# Antibody Fv variants against the toxin RelE

A tryptophan on an N-terminal strand marks this site on RelE, the toxin of a bacterial addiction module. Nearby strands and helices mix hydrophobic side chains with acidic and basic ones. All structures and effects on binding described here come from computation, not experiment.

Target sequence: MSWKWCFTEKSENQFRKLDKAIRKRVINKLDLWCKSEKPLNFAESLVNSELGSYRFRVGDWRIIIDVEEEMIVILSVGHRREIYK

Starting Fv: VH: QVQLVQSGAEVKKPGASVKVSCKASGYTFTYYYIHWVRQAPGQGLEWMGYIGGDDGKTNYHQNFKDRVTMTRDTSISTAYMELSRLRSDDTAVYYCARLNGGYNPGGLFPPWGQGTTVTVSS VL: DIVMSQSPSSLSASVGDRVTITCKSSQSLLSDLIDLNGLAWYQQKPGKSPKLLIYWASNRESGVPDRFSGSGSGTDFTLTISSLQPEDFATYYCQQMSEGTTFGQGTKLEIK

Numbering is sequential along each chain and follows no antibody scheme. The tryptophan is target W5. In the starting model, heavy T28, Y31 and Y32 engage the strand surface around target D66 and E68, while heavy Y33 and D55 face target E9. Light L33 and I34 rest against the target's helices, and light Y55 and E61 meet target K4.

## The CDR-H3 tip and CDR-L1

Heavy N104→Y scores level with the starting design. The asparagine, in CDR-H3, hydrogen-bonds to the backbone of target F7, whereas tyrosine only grazes target E12 and R16. The lost bond appears to contribute little, and the starting design remains the running best.

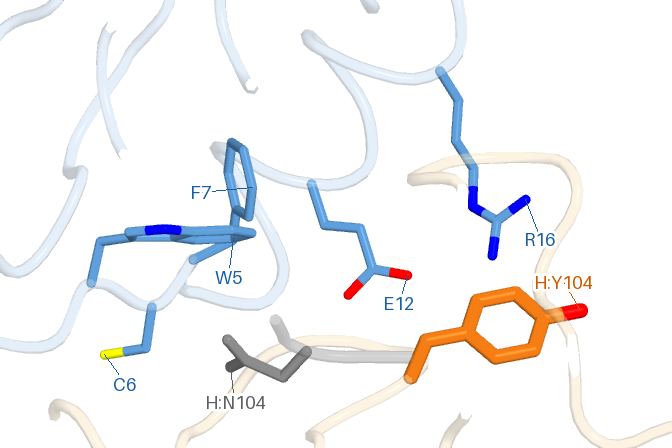
Heavy N104→Y, with the old side chain in gray, the new one in orange, and target residues including F7, E12 and R16 in blue. Here and below, any dashes link polar atoms that lie close in one sampled model; some don't hold up in repeat predictions, and the text doesn't count them.

Light I34→K leaves predicted affinity essentially unchanged. Isoleucine lies against target I27, while lysine finds no stable partner. Elsewhere, heavy Y32 gains contact with target C6, and heavy D54 and Y103 form hydrogen bonds to target E9 and R23, respectively, which may offset the loss.

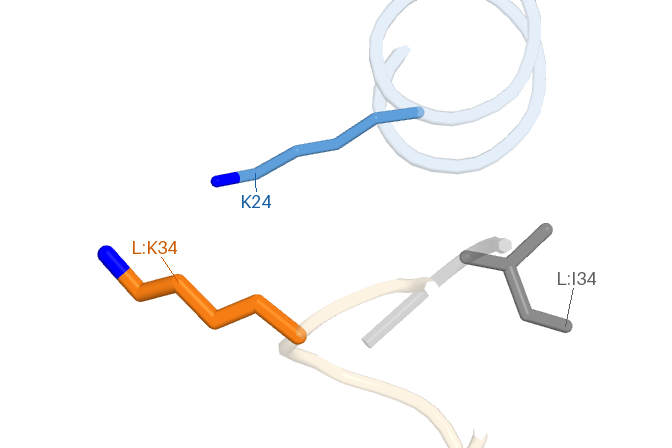
Light I34→K near target K24, with the old binder superimposed on the new pose.

Heavy G106→Q is predicted to be harmless. Glycine makes only glancing contact with target W5 and C6, and glutamine reaches the backbone of that tryptophan with a hydrogen bond. The bond may only repay the cost of ordering and desolvating a flexible polar side chain.

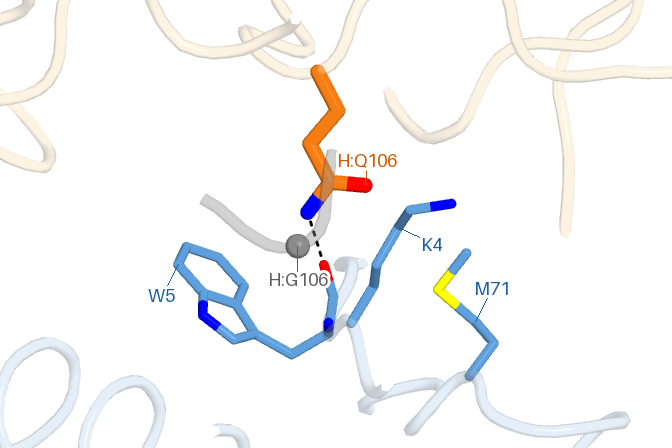
Heavy G106→Q with target K4, W5 and M71, the old binder overlaid on the new pose.

The heavy G106→D mutant also scores about the same as the running best. Aspartate loses the faint contact with target W5 and C6 and makes no lasting replacement. A salt bridge appears between light D32 and target K20, without net benefit.

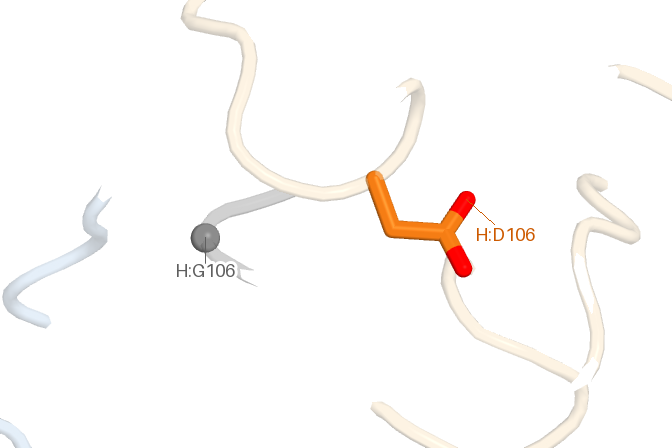
Heavy G106→D, with the old binder overlaid on the new pose and no target residue close enough to show.

With heavy N104→H, predicted affinity holds steady. Histidine gives up the hydrogen bond to the target F7 backbone and merely brushes target C6, while heavy F109 loses its packing against target M71. Neither interaction seems essential here.

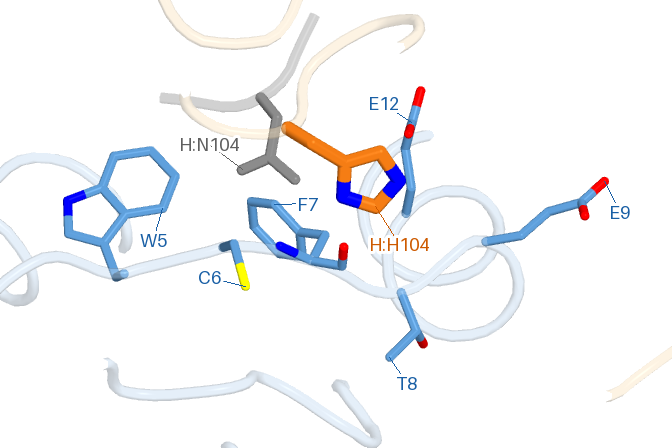
Heavy N104→H beside target W5 through E9 and E12.

## Heavy-chain loops facing target E9 and E12

Heavy Y103→P scores above the starting design and becomes the running best. Tyrosine hardly engages target E12, whereas proline sits against this helical residue, and light L36 gains packing on target W5. Proline is both smaller and more restrictive of the backbone, so either property could help seat the loop.

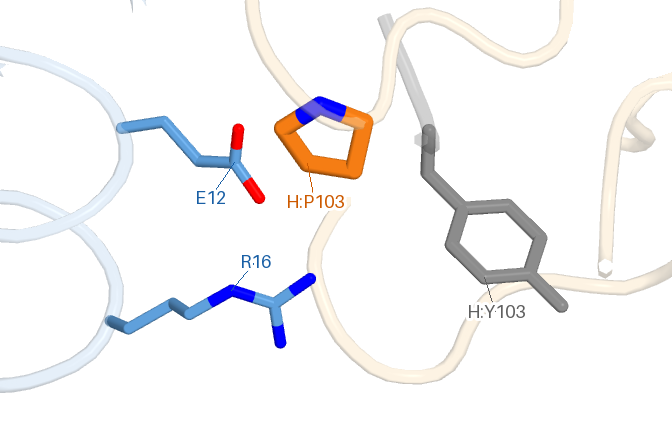
Heavy Y103→P facing target E12 and R16.

On this new background, heavy Y33→M is predicted to be neutral. Methionine lacks tyrosine's hydroxyl, and the hydrogen bond to target E9 gives way to a marginal contact. Heavy F109 also leaves target K4, but a new backbone-to-backbone hydrogen bond between heavy G102 and target F7 may compensate.

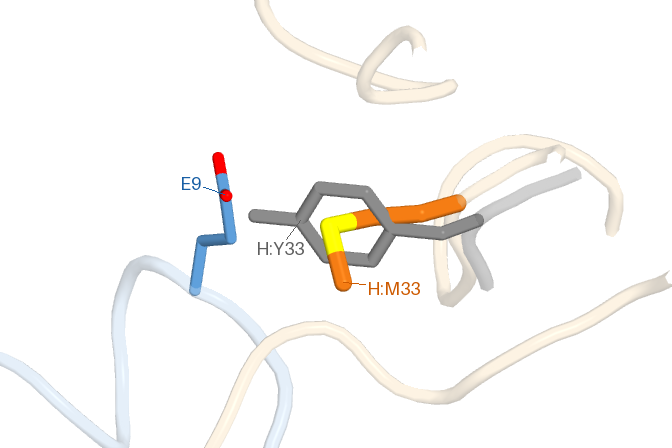
Heavy Y33→M next to target E9.

Heavy N104→H, now beside the proline, scores on a par with the running best. In this background the asparagine only skims target F7, and histidine has no steady contact, so there is apparently little to lose.

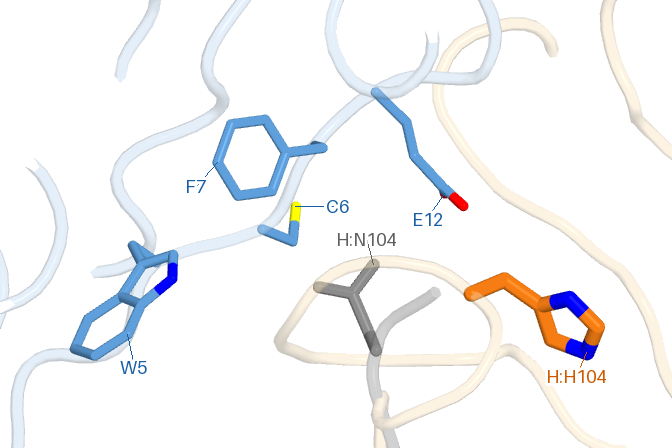
Heavy N104→H with target W5, C6, F7 and E12.

Predicted affinity stays about the same with heavy P103→G. The packing against target E12 fades to a slight touch. Since the most flexible residue can stand in for the most rigid, loop stiffening is an unlikely explanation for proline's advantage over tyrosine.

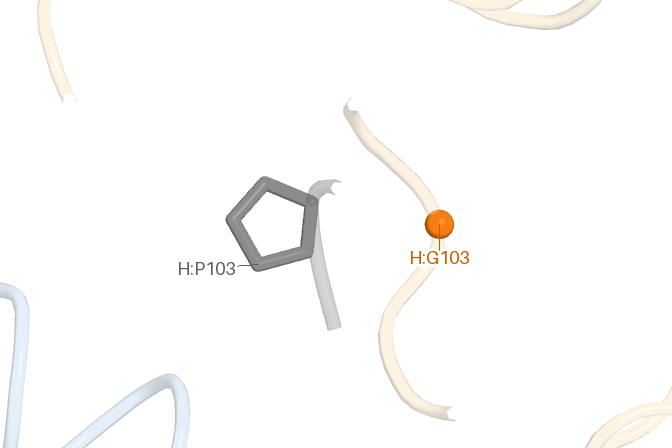
Heavy P103→G, with the old binder superimposed on the new pose and no target residue within drawing range.

Heavy P103→A is likewise predicted to be harmless. Alanine only grazes target E12 and R16, and light L33 picks up contact with that glutamate. Heavy N100, G101 and F109 lose interactions with target M71, F7 and K4, respectively. Together, the glycine and alanine mutants suggest that removing tyrosine's bulk matters more than proline's own packing. The running best keeps proline.

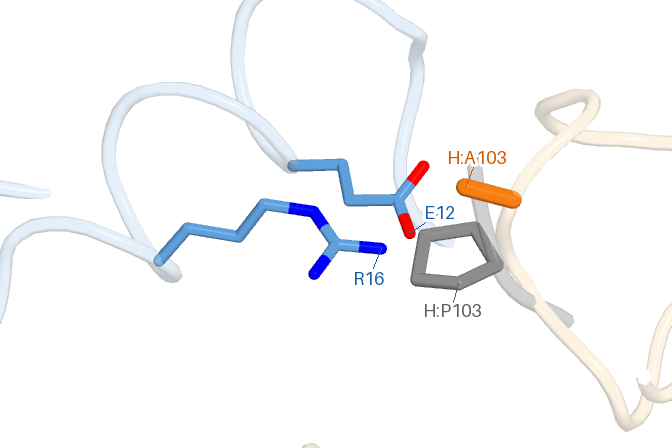
Heavy P103→A facing target E12 and R16.

The heavy N104→M mutant scores level with the running best. Methionine exchanges a marginal contact with target F7 for equally marginal ones with target E12 and R16. Like tyrosine and histidine, it finds no firm partner from this position.

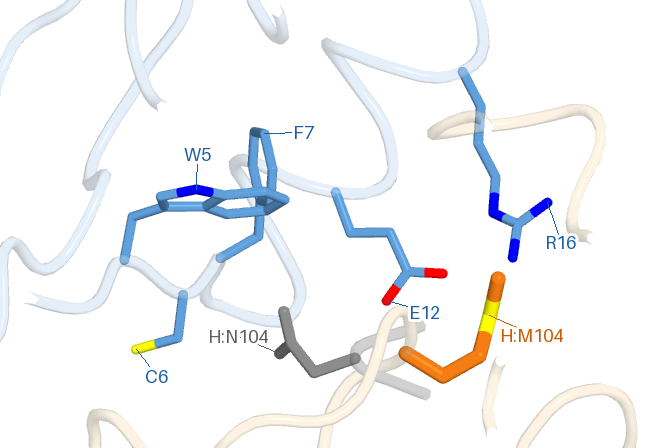
Heavy N104→M among target W5, C6, F7, E12 and R16.

## The surface around target W5

Predicted affinity is higher with light L36→K, which joins heavy P103 in the running best. Leucine rests against target W5, whereas lysine forms a salt bridge with D31 on a target helix. Its long, positively charged side chain suits that carboxylate, and the pairing probably outweighs both the lost leucine contact and the loss of heavy F109 packing against target K4.

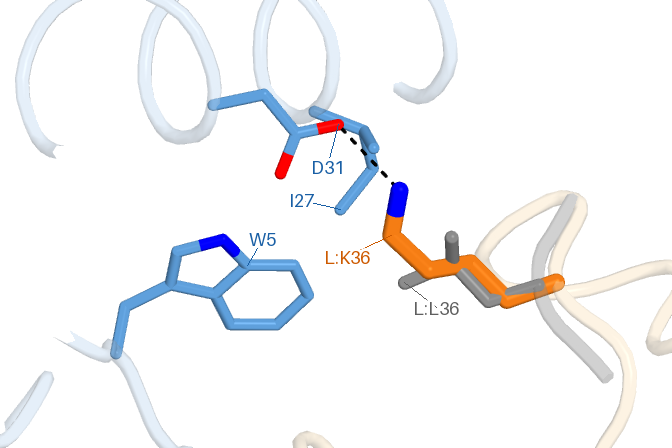
Light L36→K with target W5, I27 and D31.

Heavy G106→Y makes no appreciable difference to predicted affinity and is not carried forward. Where glycine scarcely meets the strand, tyrosine covers target K4 and W5 and hydrogen-bonds to the latter's backbone. Heavy F109 also gains contact with target M71. These added contacts do not explain the flat outcome.

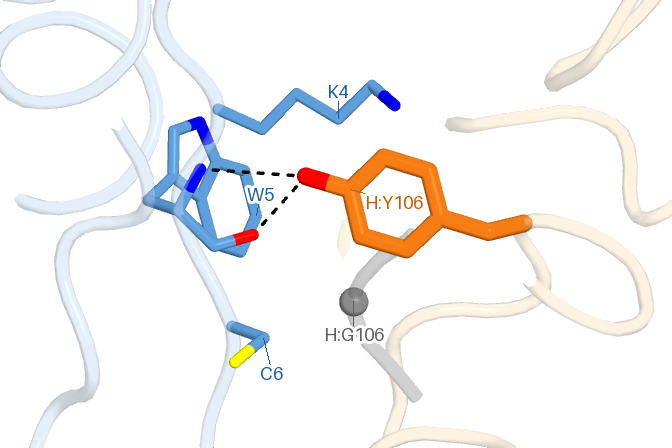
Heavy G106→Y with target K4, W5 and C6, the old binder overlaid on the new pose.

## CDR-H2, CDR-H1 and their acidic neighbors

Heavy D55→S is predicted to be helpful and enters the running best. The aspartate, in CDR-H2, places a negative charge close to target E9. Serine is neutral and hydrogen-bonds to the same glutamate. The gain plausibly reflects both relief of repulsion and the new bond, although this mutation cannot separate the two.

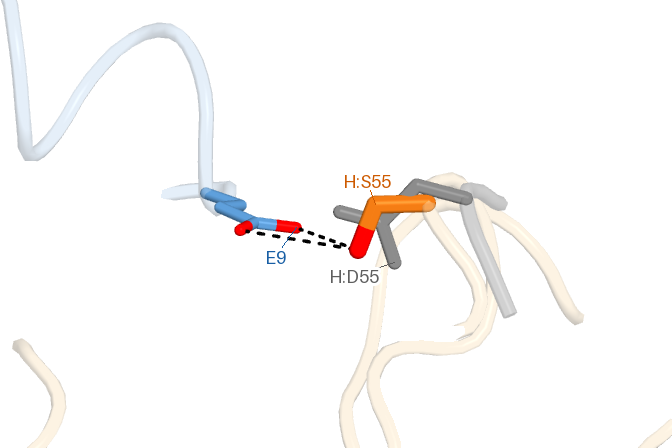
Heavy D55→S next to target E9.

Heavy Y31→V scores far below the running best, which retains tyrosine. The aromatic side chain spans target T8, D66, E68, V73 and L75 and hydrogen-bonds to the aspartate, while valine reaches only target T8 and V73. Heavy Y32 also loses its hydrogen bond to target E68, and heavy N100 its contact with target M71, while heavy D54 comes close to the like charge of target E9.

A new backbone hydrogen bond between heavy S55 and target E9, and packing of heavy P103 against target F15, do not make up the difference. The short, nonpolar valine probably leaves this patch underfilled and unsettles its neighbors.

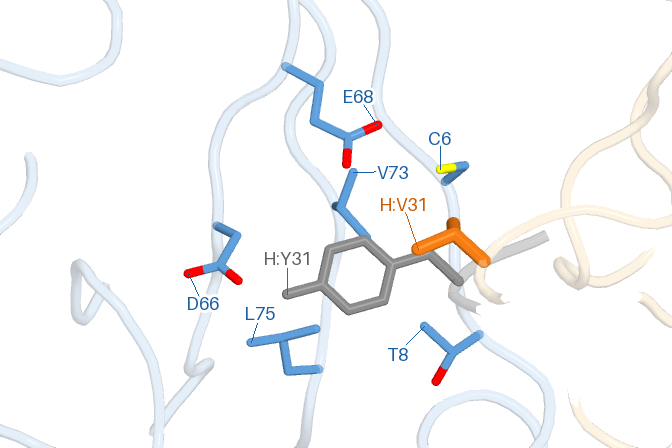
Heavy Y31→V with target C6, T8, D66, E68, V73 and L75.

## The whole interface

The best design overall carries heavy Y103→P, light L36→K and heavy D55→S, and its predicted affinity is far higher than that of the starting design. Its interface is modelled with confidence.

Final Fv: VH: QVQLVQSGAEVKKPGASVKVSCKASGYTFTYYYIHWVRQAPGQGLEWMGYIGGDSGKTNYHQNFKDRVTMTRDTSISTAYMELSRLRSDDTAVYYCARLNGGPNPGGLFPPWGQGTTVTVSS VL: DIVMSQSPSSLSASVGDRVTITCKSSQSLLSDLIDKNGLAWYQQKPGKSPKLLIYWASNRESGVPDRFSGSGSGTDFTLTISSLQPEDFATYYCQQMSEGTTFGQGTKLEIK

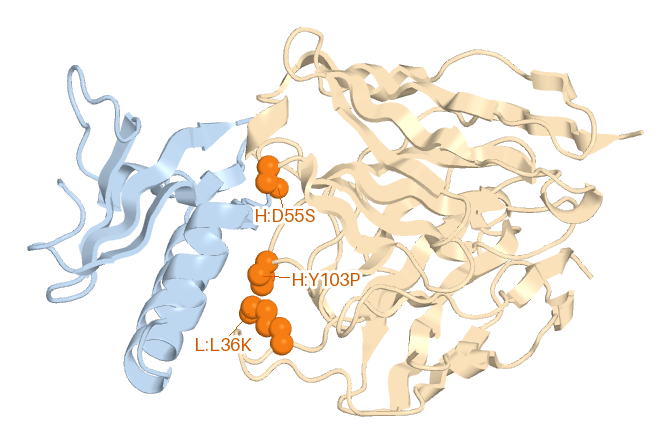
The final complex, with the target in pale blue, the binder in pale orange and side chains that differ from the start as orange spheres.

The predictions favor a large aromatic side chain with a hydrogen-bond donor at heavy position 31, covering target V73 and L75 while reaching target D66. Heavy T28 and Y32 flank it with hydrogen bonds to target E68. Charge matching matters as well, with a positive residue preferred at light position 36, opposite target D31, and a small neutral donor at heavy position 55, beside target E9. At heavy position 103, near target E12, a compact residue appears sufficient.

In the final model, light I34 and W56 pack against target W5, light L33 lies on target F15 and R16, and light Y55 and E61 hold target K4. Of these binder residues, only light I34 is varied, and it tolerates lysine. The mutations at heavy positions 33, 104 and 106 have little predicted effect, even when they add contacts. The choices to avoid, according to the predictions, are a small aliphatic residue in place of heavy Y31, a bulky tyrosine at heavy position 103, and a negative charge next to target E9.